# Side-chain swaps in a minibinder against a Bacillales thiol-disulfide oxidoreductase

The starting design is a 64-residue minibinder that lies against a thiol-disulfide oxidoreductase from Bacillales, using mainly its first strand and its C-terminal loop.

Target sequence: MKIRNPMPPLEGEEVILNEHKFERQIEGRLVLIYFWSISCKQCEGSLVKLNELKQIFRSKLNILTVHMPRAEKDKAMDPIKDKIENLAIPFPVFVDSELKISDAFQNQIVPAFYLFDQEGLLRFYKVGLMSTKQLEQKISRII

Starting binder sequence: QPPPPIQVEVENRAEAERIREQFKAFLREKGLDPSKLEMVQDPDDPYTYYYLMPGNAFRGMELQ

This is the structural model for those sequences.
């Protein structure tokens, strides 16, 4: 993906966990896409921090997450569901076991963050950990 | 289309160098040549670094 590319479709054959957390009104809102894996120990801390970020921006920010397997064993559904429950993840989780979403984003690494503006265009992407302060600063510059 | 550069935000060059060593270690595990990895600082943002390698060389990597 390149800056100002449109957001790839997230629809398809993928399972969506926590679908009831999916906010229906997306128009005119920023969208943050977070890639993670159950085998990625560094990824878990960011999920808690994303909830703080959501509380800061509320209706201006929509947060969606994508579970990207790093190995075949990461595709097992029950461990993914258990992780969502244990961490009390408050966001939709697109289970990208066939890597269709990951390939559309050209994402290879976890953790990773993609921020789309109110027009659905990519404004920022980073791999690796980011603090709530770093993400807040990036979002505030776009709003 | 060529893959986008891997874009990372760091506090200083020492962190960028530590991250470069993680990329090199992953490439060695995959049997790829780590000397082909490029690291470039963003000319307009001293806290942003790009890591470049041909193809999908980093599929499945966890960045720590």
């Amino acid at each position: 993906m390149k800056i100002r590319n449109p957001m790839p479709p997230l629809e398809g054959e993928e399972v969506i966990l926590n679908e009831h957390k999916f906010e229906r009104q997306i128009e005119g809102r920023l969208v943050l896409i977070y890639f993670w894996s159950i085998s990625c120990k560094q990824c878990e801390g960011s999920l808690v921090k994303l909830n703080e970020l959501k509380q800061i921006f509320r209706s201006k920010l929509n947060i969606l997450t994508v579970h990207m397997p790093r190995a075949e064993k990461d595709k097992a559904m029950d461990p993914i569901k258990d992780k969502i429950e244990n961490l009390a993840i408050p966001f939709p989780v697109f289970v990208d076991s066939e890597l269709k979403i990951s390939d559309a984003f050209q994402n290879q690494i976890v953790p990773a963050f993609y921020l789309f503006d109110q027009e659905g265009l990519l404004r920022f992407y980073k791999v690796g950990l980011m603090s709530t302060k770093q993400l807040e600063q990036k979002i505030s510059r776009i709003i | 289309q060529p893959p986008p550069p891997i874009q990372v935000e760091v506090e200083n060059r020492a962190e960028a160098e530590r991250i470069r060593e993680q990329f090199k270690a992953f490439l060695r595990e995959k049997g790829l040549d780590p000397s082909k990895l490029e690291m470039v600082q963003d000319p307009d943002d001293p806290y942003t670094y790009y890591y470049l390698m041909p193809g999908n060389a980093f599929r499945g990597m966890e960045l720590q």

The binder's first strand pairs with the target strand Y125–V127. Its C-terminal loop follows target Q108–V110 and ends beside target C40–Q42. All structures and changes in binding described here come from computation, not experiment.

1. The first variant combines I6D, in the first strand, with F58T, in the C-terminal loop. I6 rests against target I109 and V127, and F58 against target Q108 and I109. The pair is predicted to weaken binding greatly, and no reliable complex emerges. Lost hydrophobic cover around I109 is a likely cause, though the two effects cannot be separated here.

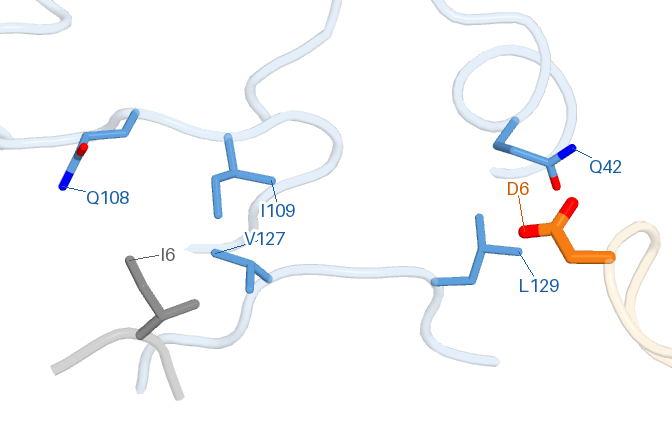
I6D overlaid on the earlier pose, with the old side chain gray, the new one orange and target residues, including I109 and V127, blue. The close-ups each come from a single predicted structure, whose polar contacts are dashed; the description keeps to bonds found in a majority of the models.

2. F58Q alone replaces the ring lying on target Q108 and I109 with an amide. It is predicted to be very harmful. Glutamine could still supply the backbone hydrogen bond to Q108, so the missing ring probably accounts for the loss.

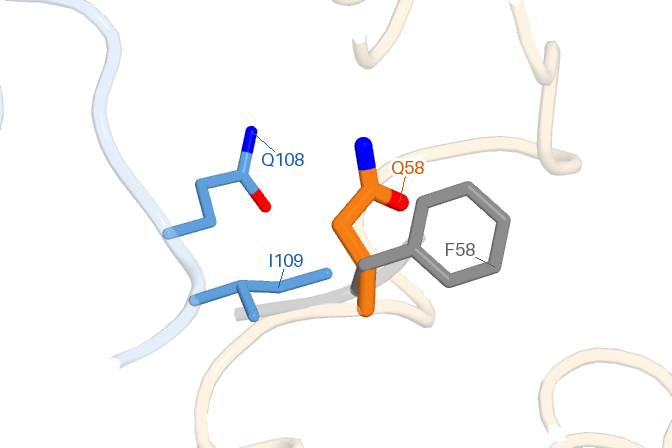
F58Q beside target Q108 and I109.

3. E9D/A57V/E62R alters both binding segments. Strand residue E9 forms a salt bridge with target K138. In the loop, the A57 backbone bonds to target Q108, while E62 pairs with target R70 and bonds to the backbone of target K41 and Q42. Predicted binding is much weaker. An arginine facing R70 could be repelled, but the other swaps may contribute.

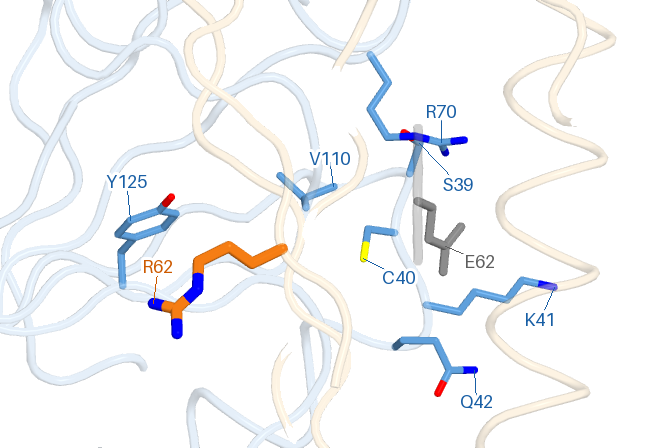
E62R overlaid on the earlier pose, near target K41, Q42 and R70.

4. I6T puts a smaller, partly polar residue where isoleucine meets target I109 and V127. The swap is predicted to weaken binding sharply. Threonine keeps the branching that suits a strand, which suggests that this site also needs nonpolar bulk.

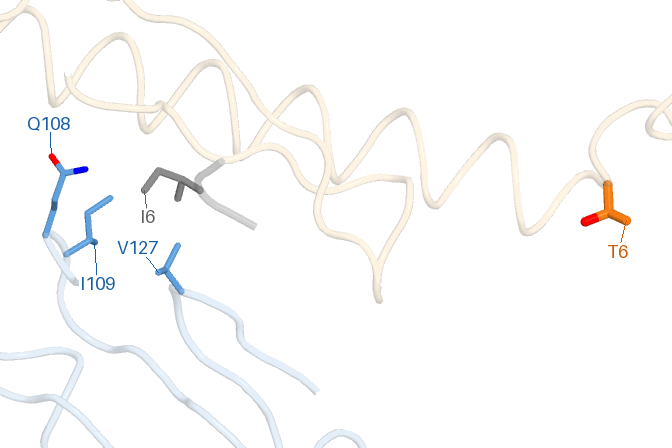
I6T overlaid on the earlier pose, near target I109 and V127.

5. G60R adds a long, charged side chain to a loop residue whose backbone bonds to target R70 and Q108. The predicted harm is large. Arginine may crowd this close approach, repel R70 or disfavor a backbone shape that glycine adopts easily.

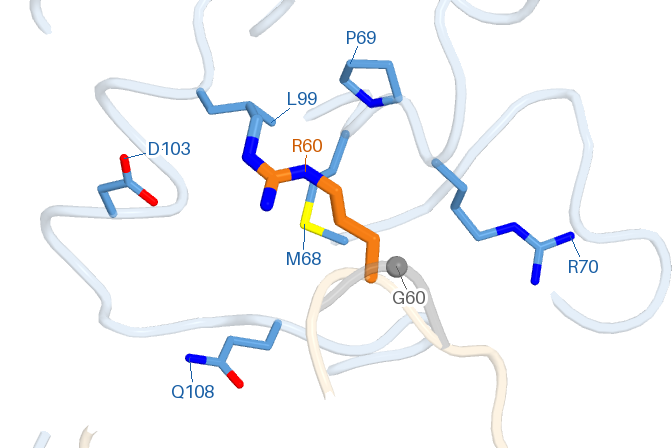
G60R among target M68, R70, D103 and Q108.

6. E62F exchanges the glutamate that touches target C40, K41, Q42 and R70 for an aromatic residue. Binding is predicted to weaken severely. A phenyl ring offers neither a salt bridge nor the hydrogen bonds to the target backbone, so the carboxylate appears important.

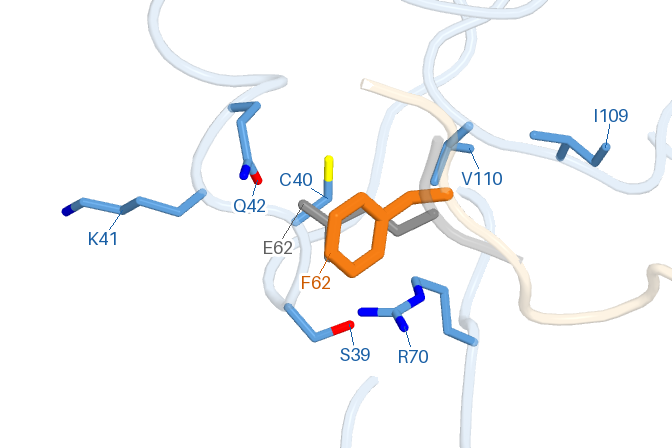
E62F beside target C40, K41, Q42 and R70.

7. M61F/L63G changes the loop residues that pair with the backbone of target V110. M61 also leans on target I109, and L63 on target V127 and G128. Together the swaps are predicted to be very harmful. Glycine removes packing and may loosen the loop, while phenylalanine may fit poorly; either could be responsible.

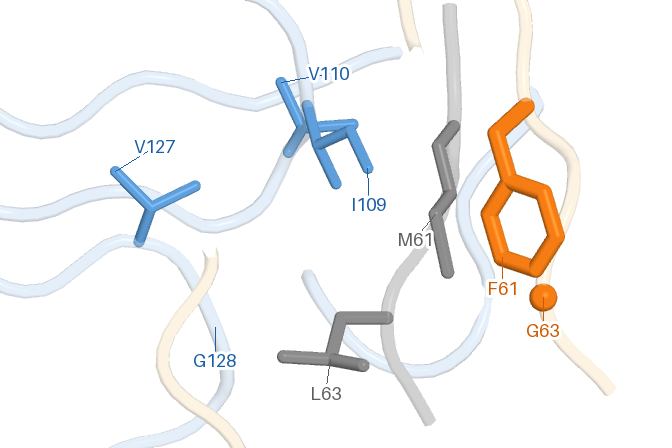
M61F/L63G with target I109, V110, V127 and G128.

8. Q7L replaces a first-strand glutamine that lies against target Y125 and K126 and hydrogen-bonds to the Y125 backbone. It is predicted to strengthen binding, and this variant displaces the starting design as the current lead. L7 keeps the Y125 packing and the backbone pairing with target V127, although the side-chain hydrogen bond goes, as does binder M61's contact with target I109. Leucine plausibly suits the tyrosine ring well enough to compensate.

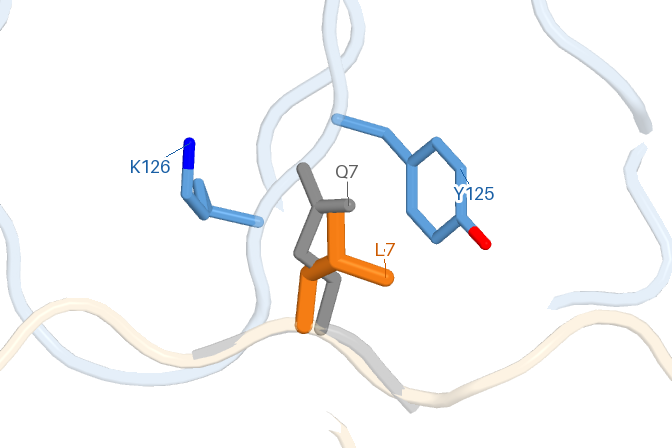
Q7L beside target Y125 and K126.

9. E9D shortens the strand glutamate that, in the current lead, forms salt bridges with target K126 and K138. This is predicted to weaken binding greatly. Since the charge is unchanged, the likely explanation is reach, perhaps along with aspartate's poorer fit in strands.

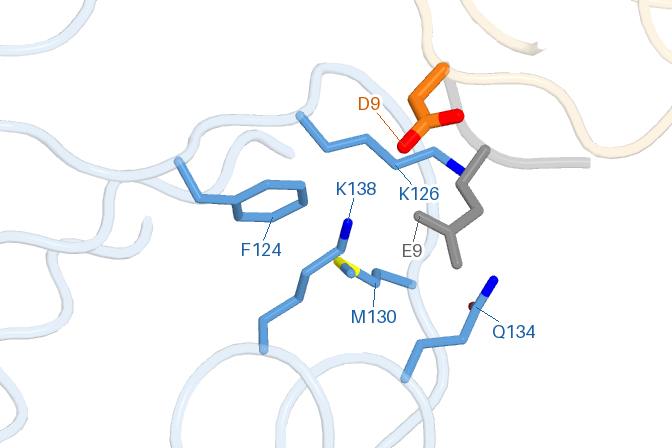
E9D near target K126, Q134 and K138.

10. M61Y alters a loop residue whose steady contact is now only its backbone pairing with target V110. The prediction is again one of severe harm. Lost side-chain contacts cannot explain this. A rigid ring may disturb the loop, which would also fit the variant containing M61F.

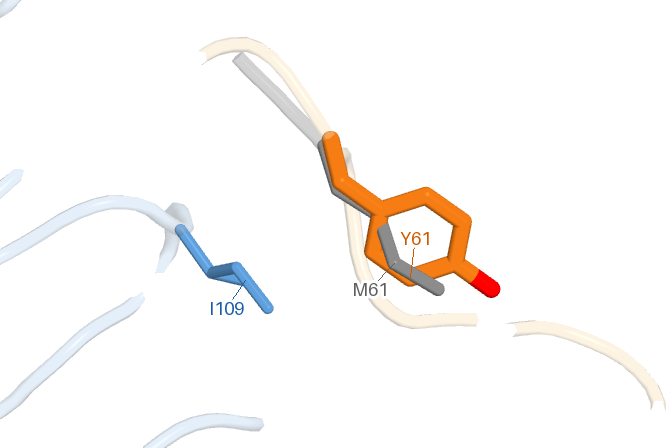
M61Y beside target I109.

11. F23W/E62S enlarges a helix residue touching target I109 and shortens the loop residue that engages target R70 and C40–Q42. Much weaker binding is predicted. Serine cannot form the salt bridge, though crowding by tryptophan may also matter.

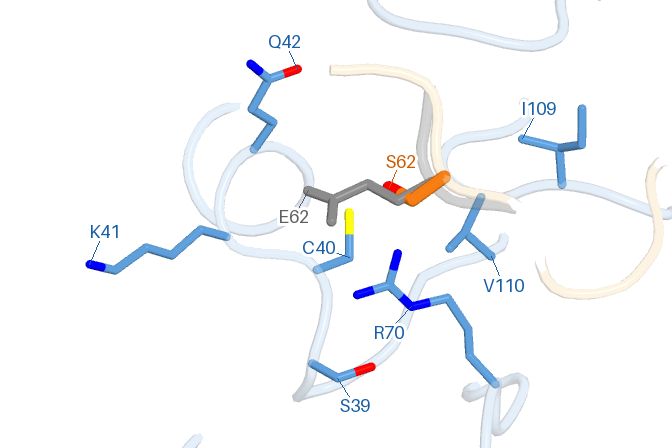
E62S near target C40, K41, Q42 and R70.

12. N56Q/F58N/E62Q falls entirely within the C-terminal loop, where N56 touches target Q108, F58 covers target Q108 and I109, and E62 pairs with target R70. The combination is predicted to be highly harmful. Removing both the ring and the charge is a plausible cause, but no swap is isolated.

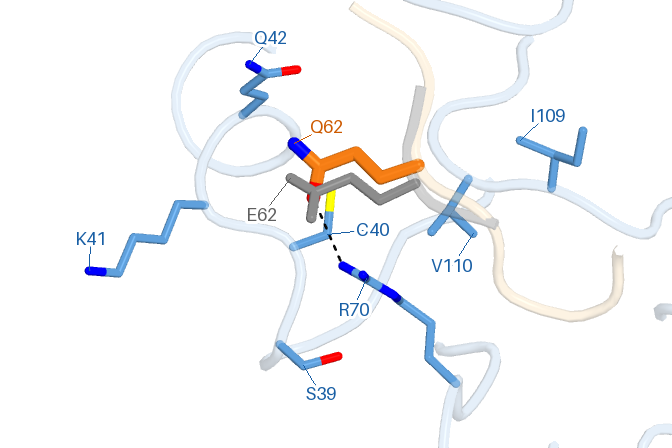
E62Q with target C40, K41, Q42 and R70.

13. P54E/R59M changes a loop proline with no steady target contact and an arginine that forms a salt bridge with target D103. The pair is predicted to be helpful and joins Q7L in the current lead. M59 gives up the salt bridge, keeps its backbone bond to target Q108 and now also rests against that residue. E54 makes no lasting contact. The gain may come from the new packing, from altered loop flexibility or from both.

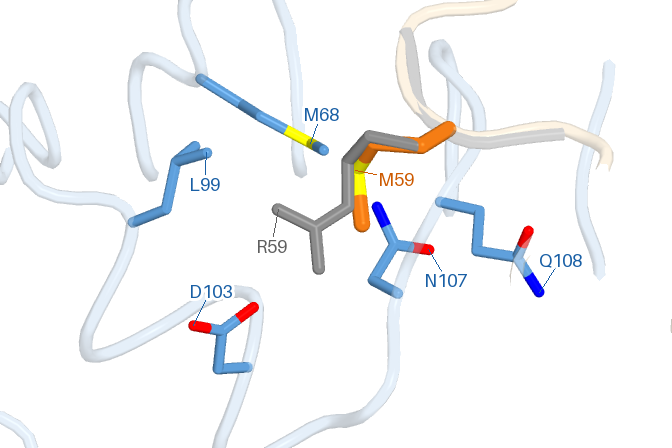
R59M among target M68, L99, D103 and Q108.

14. R20K/Y47N changes a helix residue and a loop residue, neither in steady contact with the target. The variant is predicted to weaken binding greatly. The contacts do not explain why; an effect on the binder's own fold is possible.

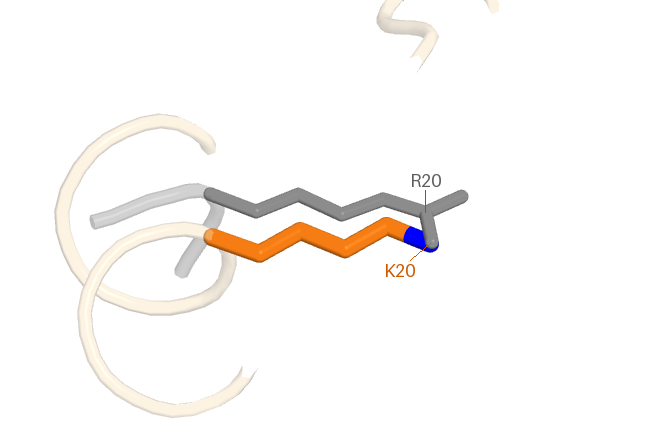
R20K overlaid on the earlier pose, with no target residue close enough to draw.

15. Y47N/L52R/G55S combines the same loop swap with one at L52, a third-strand residue lacking steady target contact, and one at G55, a loop residue that grazes target Q108. Its predicted effect is very harmful. A new charge on the strand or the loss of glycine might shift the C-terminal loop, but there is no dependable pose to check this against.

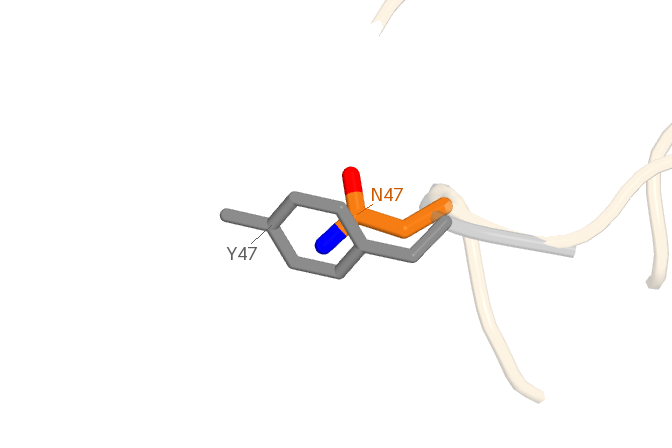
Y47N overlaid on the earlier pose, with no target residue near enough to show.

16. P2N/Y47N/Y51F changes two loop residues and one in the third strand, none of which holds a contact with the target. Binding is predicted to strengthen, and all three swaps enter the current lead. The new residues make no steady contact either, but binder E9 now touches target Q134 and binder E11 hydrogen-bonds to it. The benefit seems indirect and cannot be assigned to one swap. Y47N is tolerated here, so the two preceding losses probably depend on its partner swaps.

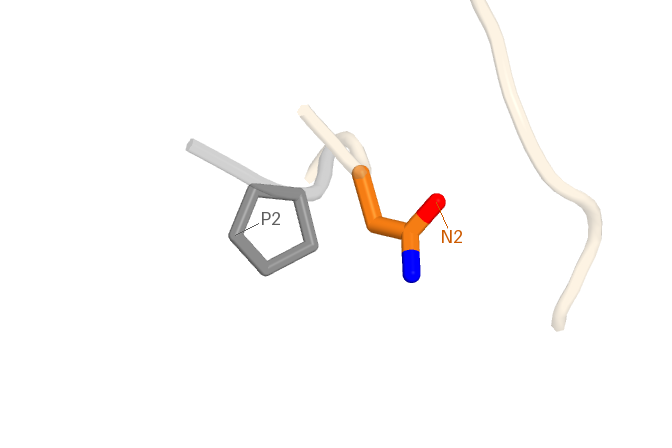
P2N, with no target residue close enough to draw.

The best design overall carries P2N/Q7L/Y47N/Y51F/P54E/R59M and is predicted to bind much more strongly than the starting design.

Final binder sequence: QNPPPILVEVENRAEAERIREQFKAFLREKGLDPSKLEMVQDPDDPNTYYFLMEGNAFMGMELQ

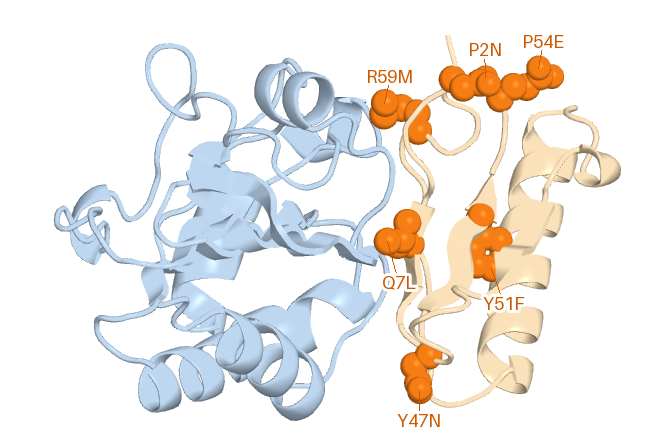
The final complex, with the target pale blue, the binder pale orange and side chains that differ from the start as orange spheres.

The predictions favor a binder that pairs its backbone with target V127 through a strand, and with target Q108 and V110 through a loop. On the binder strand, they favor nonpolar I6 against target I109 and V127, leucine at position 7 against target Y125, and a full-length glutamate at 9 to reach target K126 and K138. In the binder loop, they favor a ring at 58 over target Q108 and I109, glycine at 60, methionine over an aromatic residue at 61, and glutamate at 62 facing target R70. Binder F23, M59 and L63 add packing, though these positions change only in combination with others, and the salt bridge to target D103 appears dispensable.

The swaps to avoid, by the same predictions, are polar residues at 6 or 58, a shorter acid at 9, arginine at 60, rings at 61 and loss of the charge at 62. Positions outside the interface also call for care, since swaps there can move predicted binding in either direction.